# Recognition of a mixed loop and strand surface on a UPF0102 protein

A surface that mixes apolar side chains with polar groups and exposed backbone sets a binder two tasks at once. It must cover the greasy parts closely, and it must compensate any hydrogen-bonding group that it cuts off from water. The site considered here, on the UPF0102 protein D1Z90_05110 from Gammaproteobacteria, posed this problem across loops, strands and part of a helix.

Target sequence: MPITNSRAQGQYYEDKACDFLSQAGLRLVCRNYTTRQGEVDLIMRQADTLVFVEVKYRQQSQFGQAVETVTYRKQQRILAAAKHYLMTQNTQAYCRFDVIAYQADADSPLWVKNAFQEY

Starting sequence of the helical, 84-residue minibinder: MSEAEKILNNLIAGIEEILKKDISEKEKEIFRKVKAQLEELKRKGGTKEDIIRVIEEAIEEIKKVAGSGSESYYLFKLMLARAE

This is the structural model for those sequences.
Amino acid sequence: MPITNSRAQGQYYEDKACDFLSQAGLRLVCRNYTTRQGEVDLIMRQADTLVFVEVKYRQQSQFGQAVETVTYRKQQRILAAAKHYLMTQNTQAYCRFDVIAYQADADSPLWVKNAFQEY
Amino acid sequence: MSEAEKILNNLIAGIEEILKKDISEKEKEIFRKVKAQLEELKRKGGTKEDIIRVIEEAIEEIKKVAGSGSESYYLFKLMLARAE
């Protein structure tokens, strides 16, 4: 997939992740929800659960190598965005935080459900 | 080679790389324990379901040691996604 800049590459994989999750039965709520304190790539809904999704891409596919994880700082930014979103919706929805990880050699992404949790 | 054996090979190799990381000794002990369990499953022809059970138990252990926001917790969740 010859994408020459990181923003276009990110949007491509976000679109792929949205399609993948939609085919799995989730419904899109929002893309690229951004606040001063944080951001999240996708907000999806599965039944009564809001699913906050981070999309990761790695050009080389090796399990256990420097596969980009969701760092603690990134988790805090996603949590901040999720809290802001919930406040604007005045809702008590169940929430979870998923990661969709694309690797160049794989046929499909890895879907890491409940990749992290707020304590 | 069976699907389960391919998964086992991949997960064992992944743990070997994780053990090189700058993580706590308590975290390393859990990864070493899981590696030994997966090696046993490989030897006796364990199933995909056996692999999942081992990883799910490790997730609960690592949560107590490092918390559900830790890199080690994420890595076990990634391993679970690979096994499923």
């Amino acid at each position: 997939m010859p994408i020459t800049n990181s923003r276009a590459q990110g949007q491509y994989y976000e679109d792929k992740a949205c399609d993948f999750l939609s085919q799995a039965g989730l419904r899109l709520v929002c893309r690229n929800y951004t606040t001063r304190q944080g951001e999240v790539d996708l907000i999806m809904r599965q039944a009564d659960t809001l699913v906050f999704v981070e999309v990761k891409y790695r050009q080389q596919s090796q399990f256990g190598q420097a596969v980009e994880t969701v760092t603690y700082r990134k988790q805090q930014r996603i949590l901040a965005a999720a809290k802001h979103y919930l406040m604007t919706q005045n809702t008590q929805a169940y929430c979870r935080f998923d990661v969709i990880a694309y690797q160049a050699d794989a046929d499909s992404p890895l879907w890491v459900k409940n990749a992290f949790q707020e304590y | 080679m069976s699907e389960a054996e391919k998964i086992l090979n991949n997960l064992i190799a992944g743990i070997e790389e994780i053990l090189k990381k700058d993580i706590s000794e308590k975290e390393k002990e859990i990864f070493r324990k899981v590696k030994a369990q997966l090696e046993e499953l490989k030897r006796k022809g364990g199933t995909k379901e056996d692999i999942i059970r081992v990883i799910e138990e490790a997730i609960e252990e690592i949560k107590k040691v490092a918390g559900s926001g830790s890199e080690s917790y994420y890595l076990f969740k990634l391993m679970l996604a690979r096994a499923e």

All structures and binding outcomes described here were computed, not measured. Each mutant was made from the current lead, the best design up to that point, and compared with it.

## Helix 1 and the approach to helix 4

The first mutant combined N10E and S68G. Binder Asn10, in helix 1, only grazed target Phe63, while Ser68, in the binder loop before helix 4, rested against target Gln117. Predicted binding improved, and the mutant became the current lead. Glu10 remained at the fringe of Phe63, but Gly68 formed a backbone-to-backbone hydrogen bond with Gln117, and binder Tyr74 gained contact with target Val112. Glycine's flexibility may have allowed the backbones to pair, although neither swap was tested alone.

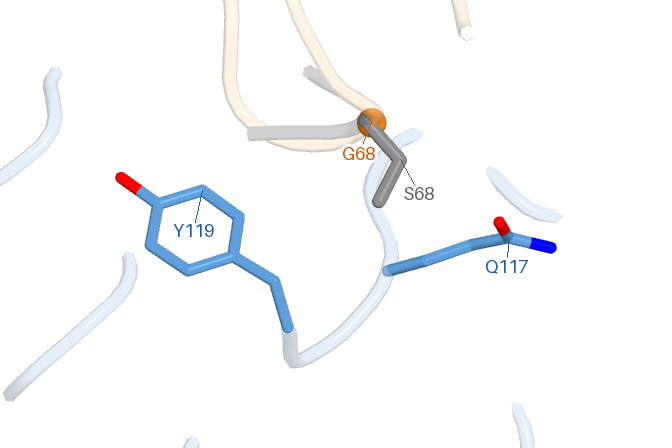
The S68G swap beside target Gln117 and Tyr119, with the old side chain in gray, the new in orange and target residues in blue. Only one of the repeated predictions is pictured each time, with dashes for its possible hydrogen bonds; the discussion ignores those that don't recur across predictions.

E10W then replaced the glutamate that skimmed target Phe63. This mutant outperformed the current lead in silico and was carried forward. Trp10 lay against target Phe63 and Leu110. Binder Ile18 and Leu75 also met Phe63 as binder Leu11 left it, and binder Leu78 reached target Val112. The broad indole ring probably covered this apolar patch better than a small amide or a carboxylate could.

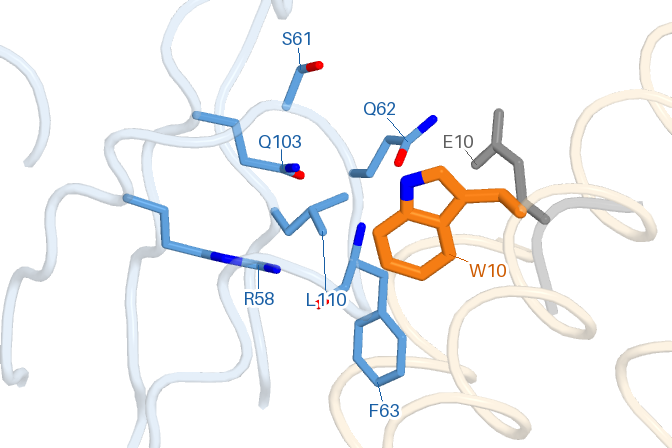
The E10W swap among target residues including Phe63, Gln103 and Leu110.

A66V enlarged a residue in binder helix 3 that had no lasting contact with the target. Predicted binding was essentially unchanged, and the swap was not kept. Valine did not engage the target either, which may explain the indifference, although a few contacts were exchanged elsewhere.

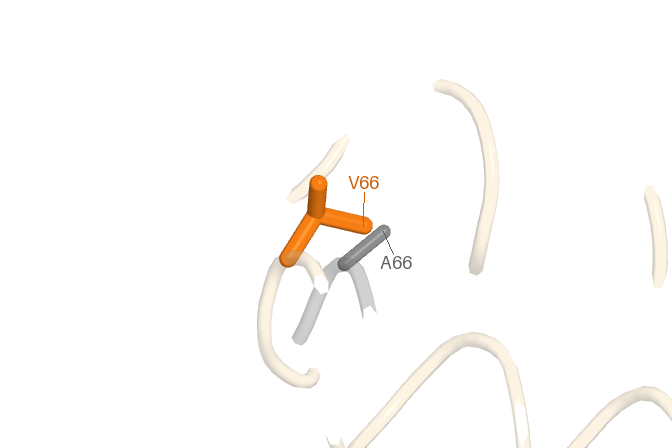
The A66V swap, with no target residue near enough to be drawn.

## Helix 4 and its preceding loop

Y74R replaced a helix 4 tyrosine that sat against target Thr69, Val99, Val112 and Ala115. The mutant scored far below the current lead, and the complex could not be modelled reliably. A plausible reason is that this largely apolar surface offered little compensation for burying a charge in place of an aromatic ring.

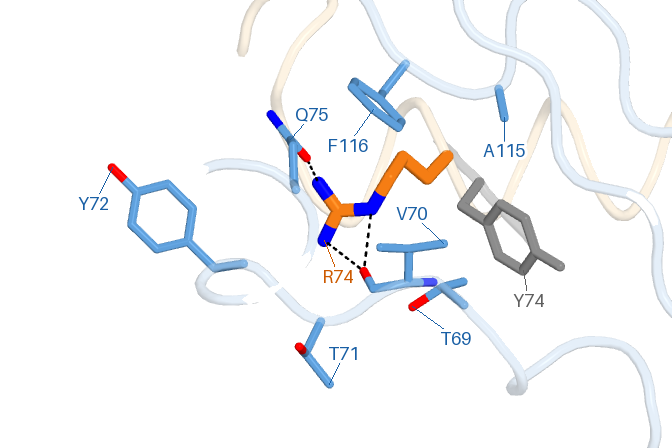
The Y74R swap with target residues including Thr69, Val70 and Ala115.

In the binder loop, G69S altered a glycine whose backbone was hydrogen-bonded to target Gln75. The prediction put the two designs about level, so glycine stayed. Serine preserved the backbone bond and was apparently too short to add useful packing.

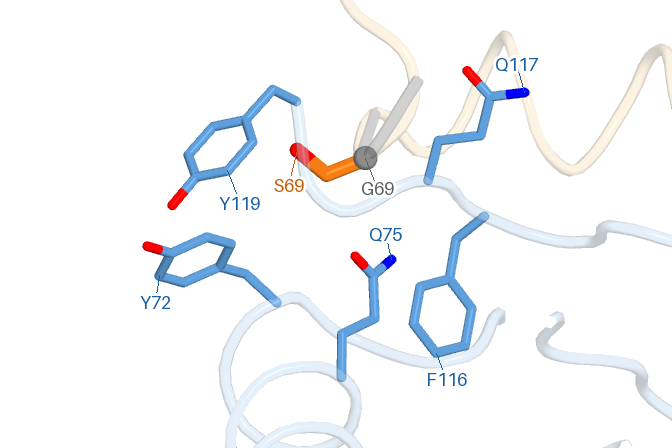
The G69S swap near target Tyr72, Gln75, Phe116, Gln117 and Tyr119.

S70Q and Y74T were made together. Binder Ser70 had no regular partner on the target, whereas Tyr74 covered the patch around target Val99 and Ala115. Predicted affinity decreased. The binder shifted, with Gln70 lying against target Tyr72 and Tyr119, and Thr74 hydrogen-bonding to target Gln75 and the Ala115 backbone. Of the tyrosine's packing partners only Ala115 remained, and binder Gly68 and Gly69 lost their backbone bonds. The new contacts seemingly did not repay these losses, though the effects of the two swaps could not be separated.

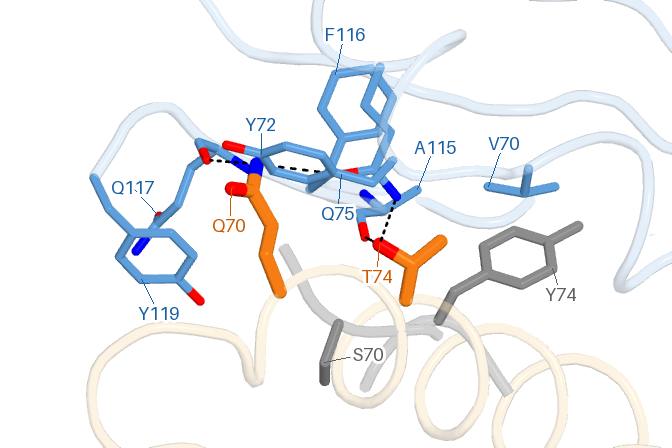
The S70Q and Y74T swaps with target residues including Tyr72, Gln75, Ala115 and Tyr119.

Another pair, G68N and Y74D, changed the glycine bonded to the backbone of target Gln117 and the same tyrosine over target Val99. This mutant came out far behind in the prediction, with no dependable bound arrangement. Burying a carboxylate was a likely cost, and asparagine may also have disturbed the loop.

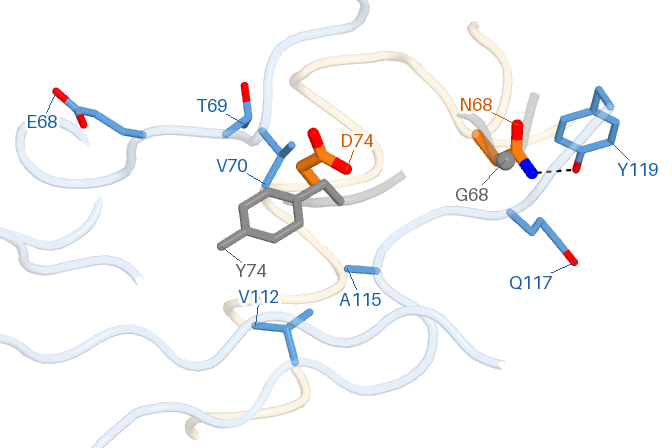
The G68N and Y74D swaps with target residues including Thr69, Val112, Ala115 and Gln117.

## Around target Phe63, Leu110 and Val112

R82V shortened an arginine near the end of binder helix 4 that leaned on target Leu110. Predicted binding was sharply reduced. Valine still touched Leu110, but binder Trp10 lost that contact and binder Tyr74 parted from target Val112. The arginine may have supported the neighbouring packing, and a β-branched residue is also less suited to a helix.

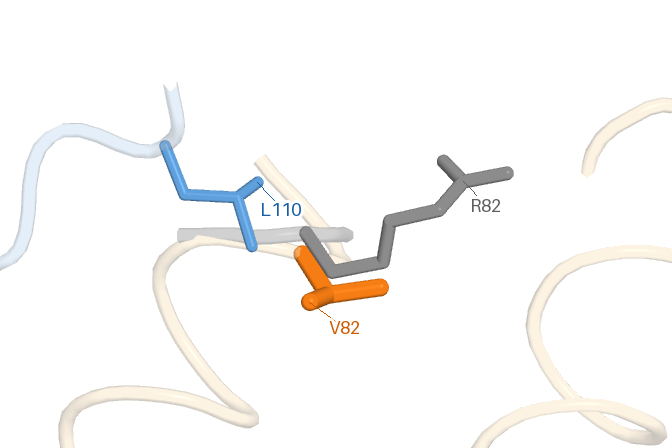
The R82V swap beside target Leu110.

On helix 1, G14Y placed a ring where glycine had only brushed target Phe63 and Gly64. The mutant scored about the same as the current lead and was set aside. Tyr14 met target Ala66 and Val67 and hydrogen-bonded to the backbone of the former. Binder Ala13 and Glu17 gained contact with Phe63, while binder Ile18, Leu75 and Leu78 lost it, so gains and losses may have cancelled.

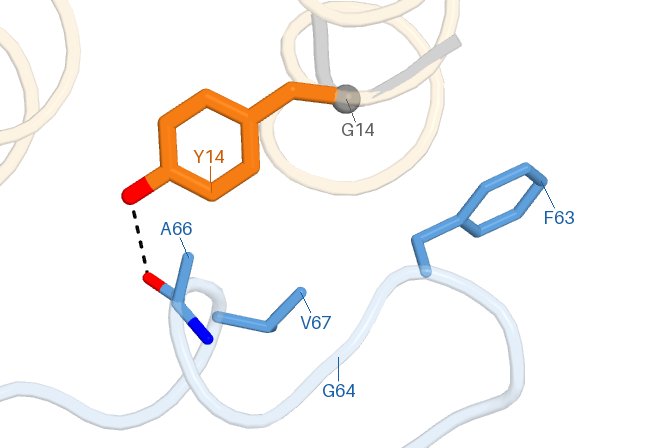
The G14Y swap with target Phe63, Gly64, Ala66 and Val67.

L78M exchanged a helix 4 leucine that bridged target Phe63, Leu110 and Val112. It underperformed in silico. Methionine kept Phe63 and Leu110 but traded Val112 for target Val67, and binder Trp10 slipped off Leu110. The branched, less flexible leucine probably fitted this space better.

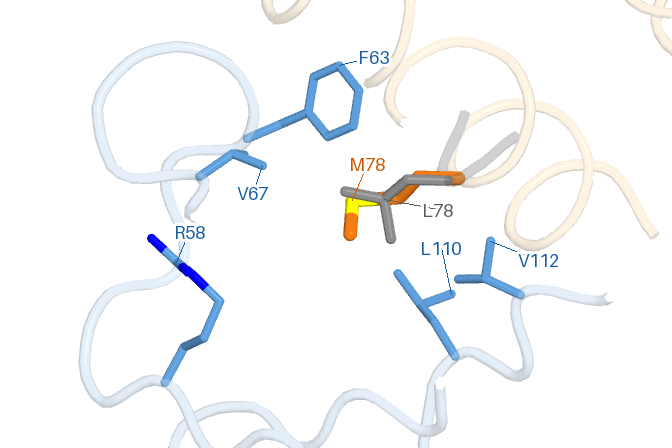
The L78M swap among target Arg58, Phe63, Val67, Leu110 and Val112.

R82L returned to the binder arginine resting on target Leu110. Predicted affinity decreased steeply. Leu82 touched both target Phe63 and Leu110, but binder Trp10 lost both, and binder Leu75 left Phe63. Because leucine suits helices, helix preference could not explain both swaps at this position. A more consistent inference is that shorter apolar side chains here unsettled the packing of Trp10.

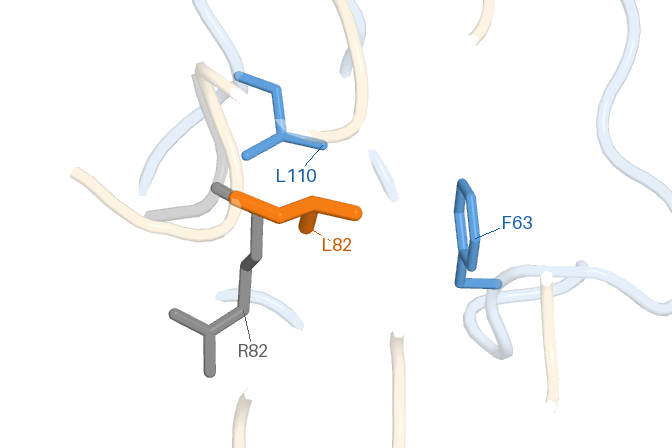
The R82L swap beside target Phe63 and Leu110.

Y74S removed the binder ring that spanned target Thr69, Val99, Val112 and Ala115. The result fell far behind in the prediction. Serine touched Thr69 and hydrogen-bonded to the Ala115 backbone, but reached neither valine. As with threonine, a polar bond appeared to be a poor substitute for broad aromatic packing.

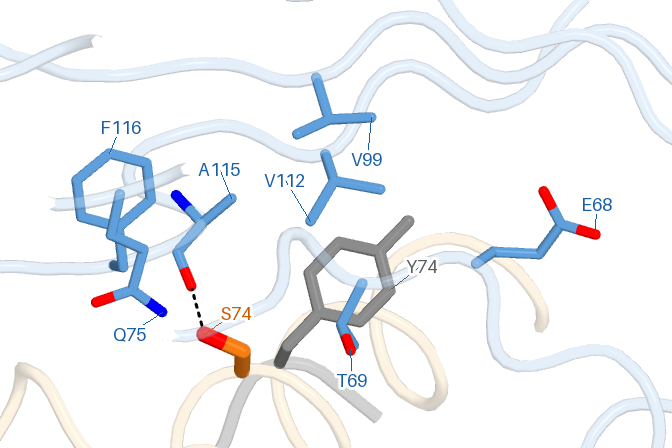
The Y74S swap with target residues including Thr69, Val99, Val112 and Ala115.

I15G was paired with A81F. Binder Ile15, in helix 1, had marginal contact with target Phe63, and binder Ala81, in helix 4, sat against target Val112. The mutant scored far below the current lead and gave no trustworthy model of the complex. Phenylalanine may have crowded the target strand, glycine may have destabilized helix 1, or both.

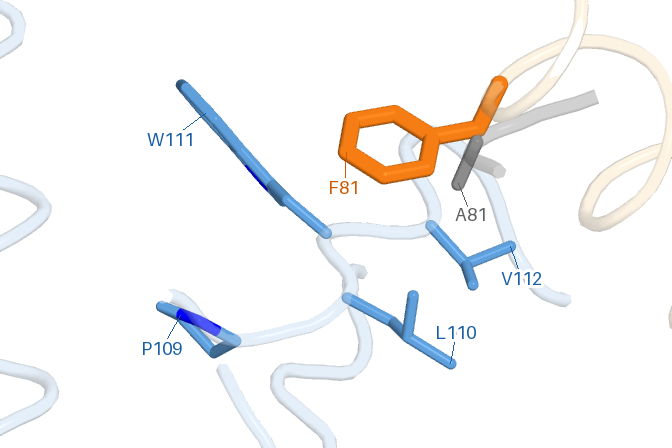
The A81F swap beside target Pro109, Leu110, Trp111 and Val112.

## The binder loops and the end of helix 4

G69M revisited the loop glycine whose backbone bonded to target Gln75. Predicted affinity increased, and this mutant became the current lead. In place of that bond, Met69 nestled among target Tyr72, Gln75, Phe116, Gln117 and Glu118. Its long, pliable side chain probably filled space that neither glycine nor serine could reach.

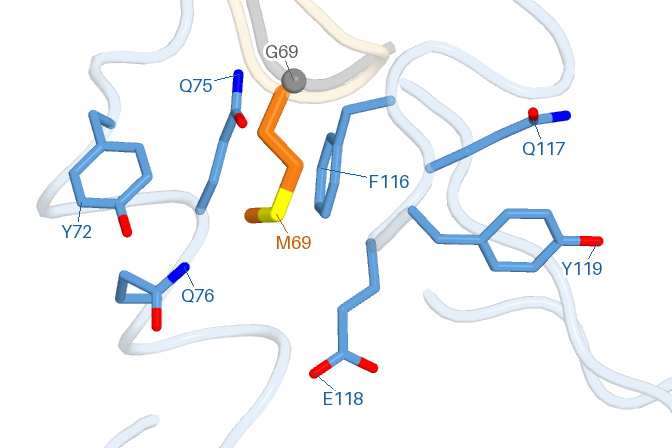
The G69M swap among target residues including Tyr72, Gln75, Phe116, Gln117 and Glu118.

K21Y changed a lysine in the binder loop after helix 1 that made no persistent target contact. Predicted binding was about unchanged, and lysine was retained. Tyr21 likewise found no partner, which probably accounted for the result, although binder Met69 gained a backbone bond to target Gln117.

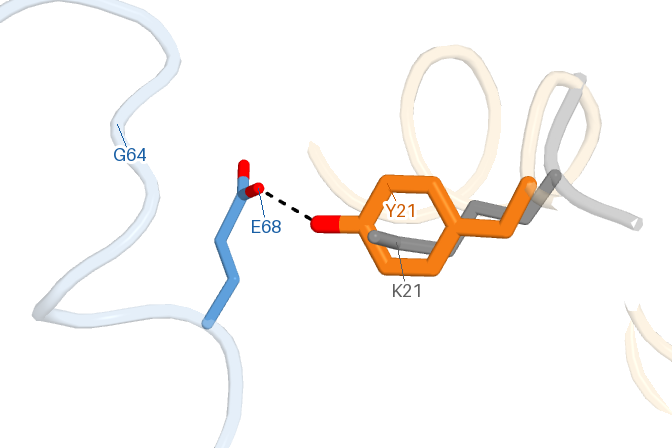
The K21Y swap with target Gly64 and Glu68.

M79I and R82K altered two helix 4 residues, the methionine touching target Phe63 and the arginine touching target Leu110. The pair underperformed the current lead in silico. Lys82 stayed on Leu110, but Ile79 had no stable target contact, and binder Tyr74 and Leu78 both lost target Val112. The thinner packing was a likely cause, though it could not be assigned to either swap.

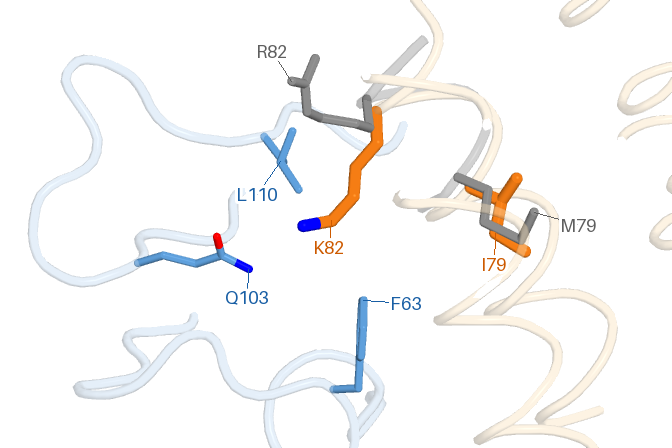
The M79I and R82K swaps with target Phe63, Gln103 and Leu110.

## The interface as a whole

The best design was the G69M mutant, which differed from the start by N10W, S68G and G69M. It came out far ahead of the start in the prediction, with a confidently modelled interface.

Final sequence: MSEAEKILNWLIAGIEEILKKDISEKEKEIFRKVKAQLEELKRKGGTKEDIIRVIEEAIEEIKKVAGGMSESYYLFKLMLARAE

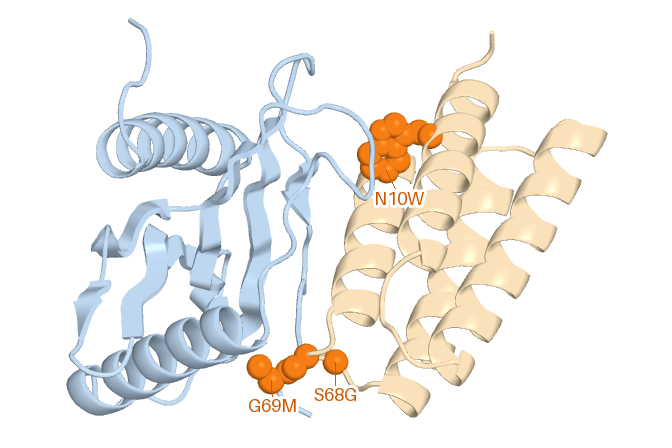
The final complex, with the target in pale blue, the binder in pale orange and side chains that differ from the start as orange spheres.

The predictions favored an interface built on binder helix 4, with aromatic Tyr74 over target Thr69, Val99, Val112 and Ala115, branched Leu78 across target Phe63, Leu110 and Val112, and long, polar-tipped Arg82 beside Leu110. The same helix kept Met79 on Phe63 and small Ala81 on Val112, though these were varied only in pairs. On either side, the preferred binder residues were a large aromatic at position 10 and a long, flexible apolar side chain at 69, next to a Gly68 that paired with the target backbone.

The predictions disfavored small polar or charged residues at binder position 74, methionine at 78 and shorter apolar residues at 82, as well as the pairs I15G with A81F and M79I with R82K. Extra bulk at binder positions 14, 21 and 66 brought no computed benefit. In general, they favored side chains that covered more of the target while leaving the packing around its Phe63, Leu110 and Val112 intact.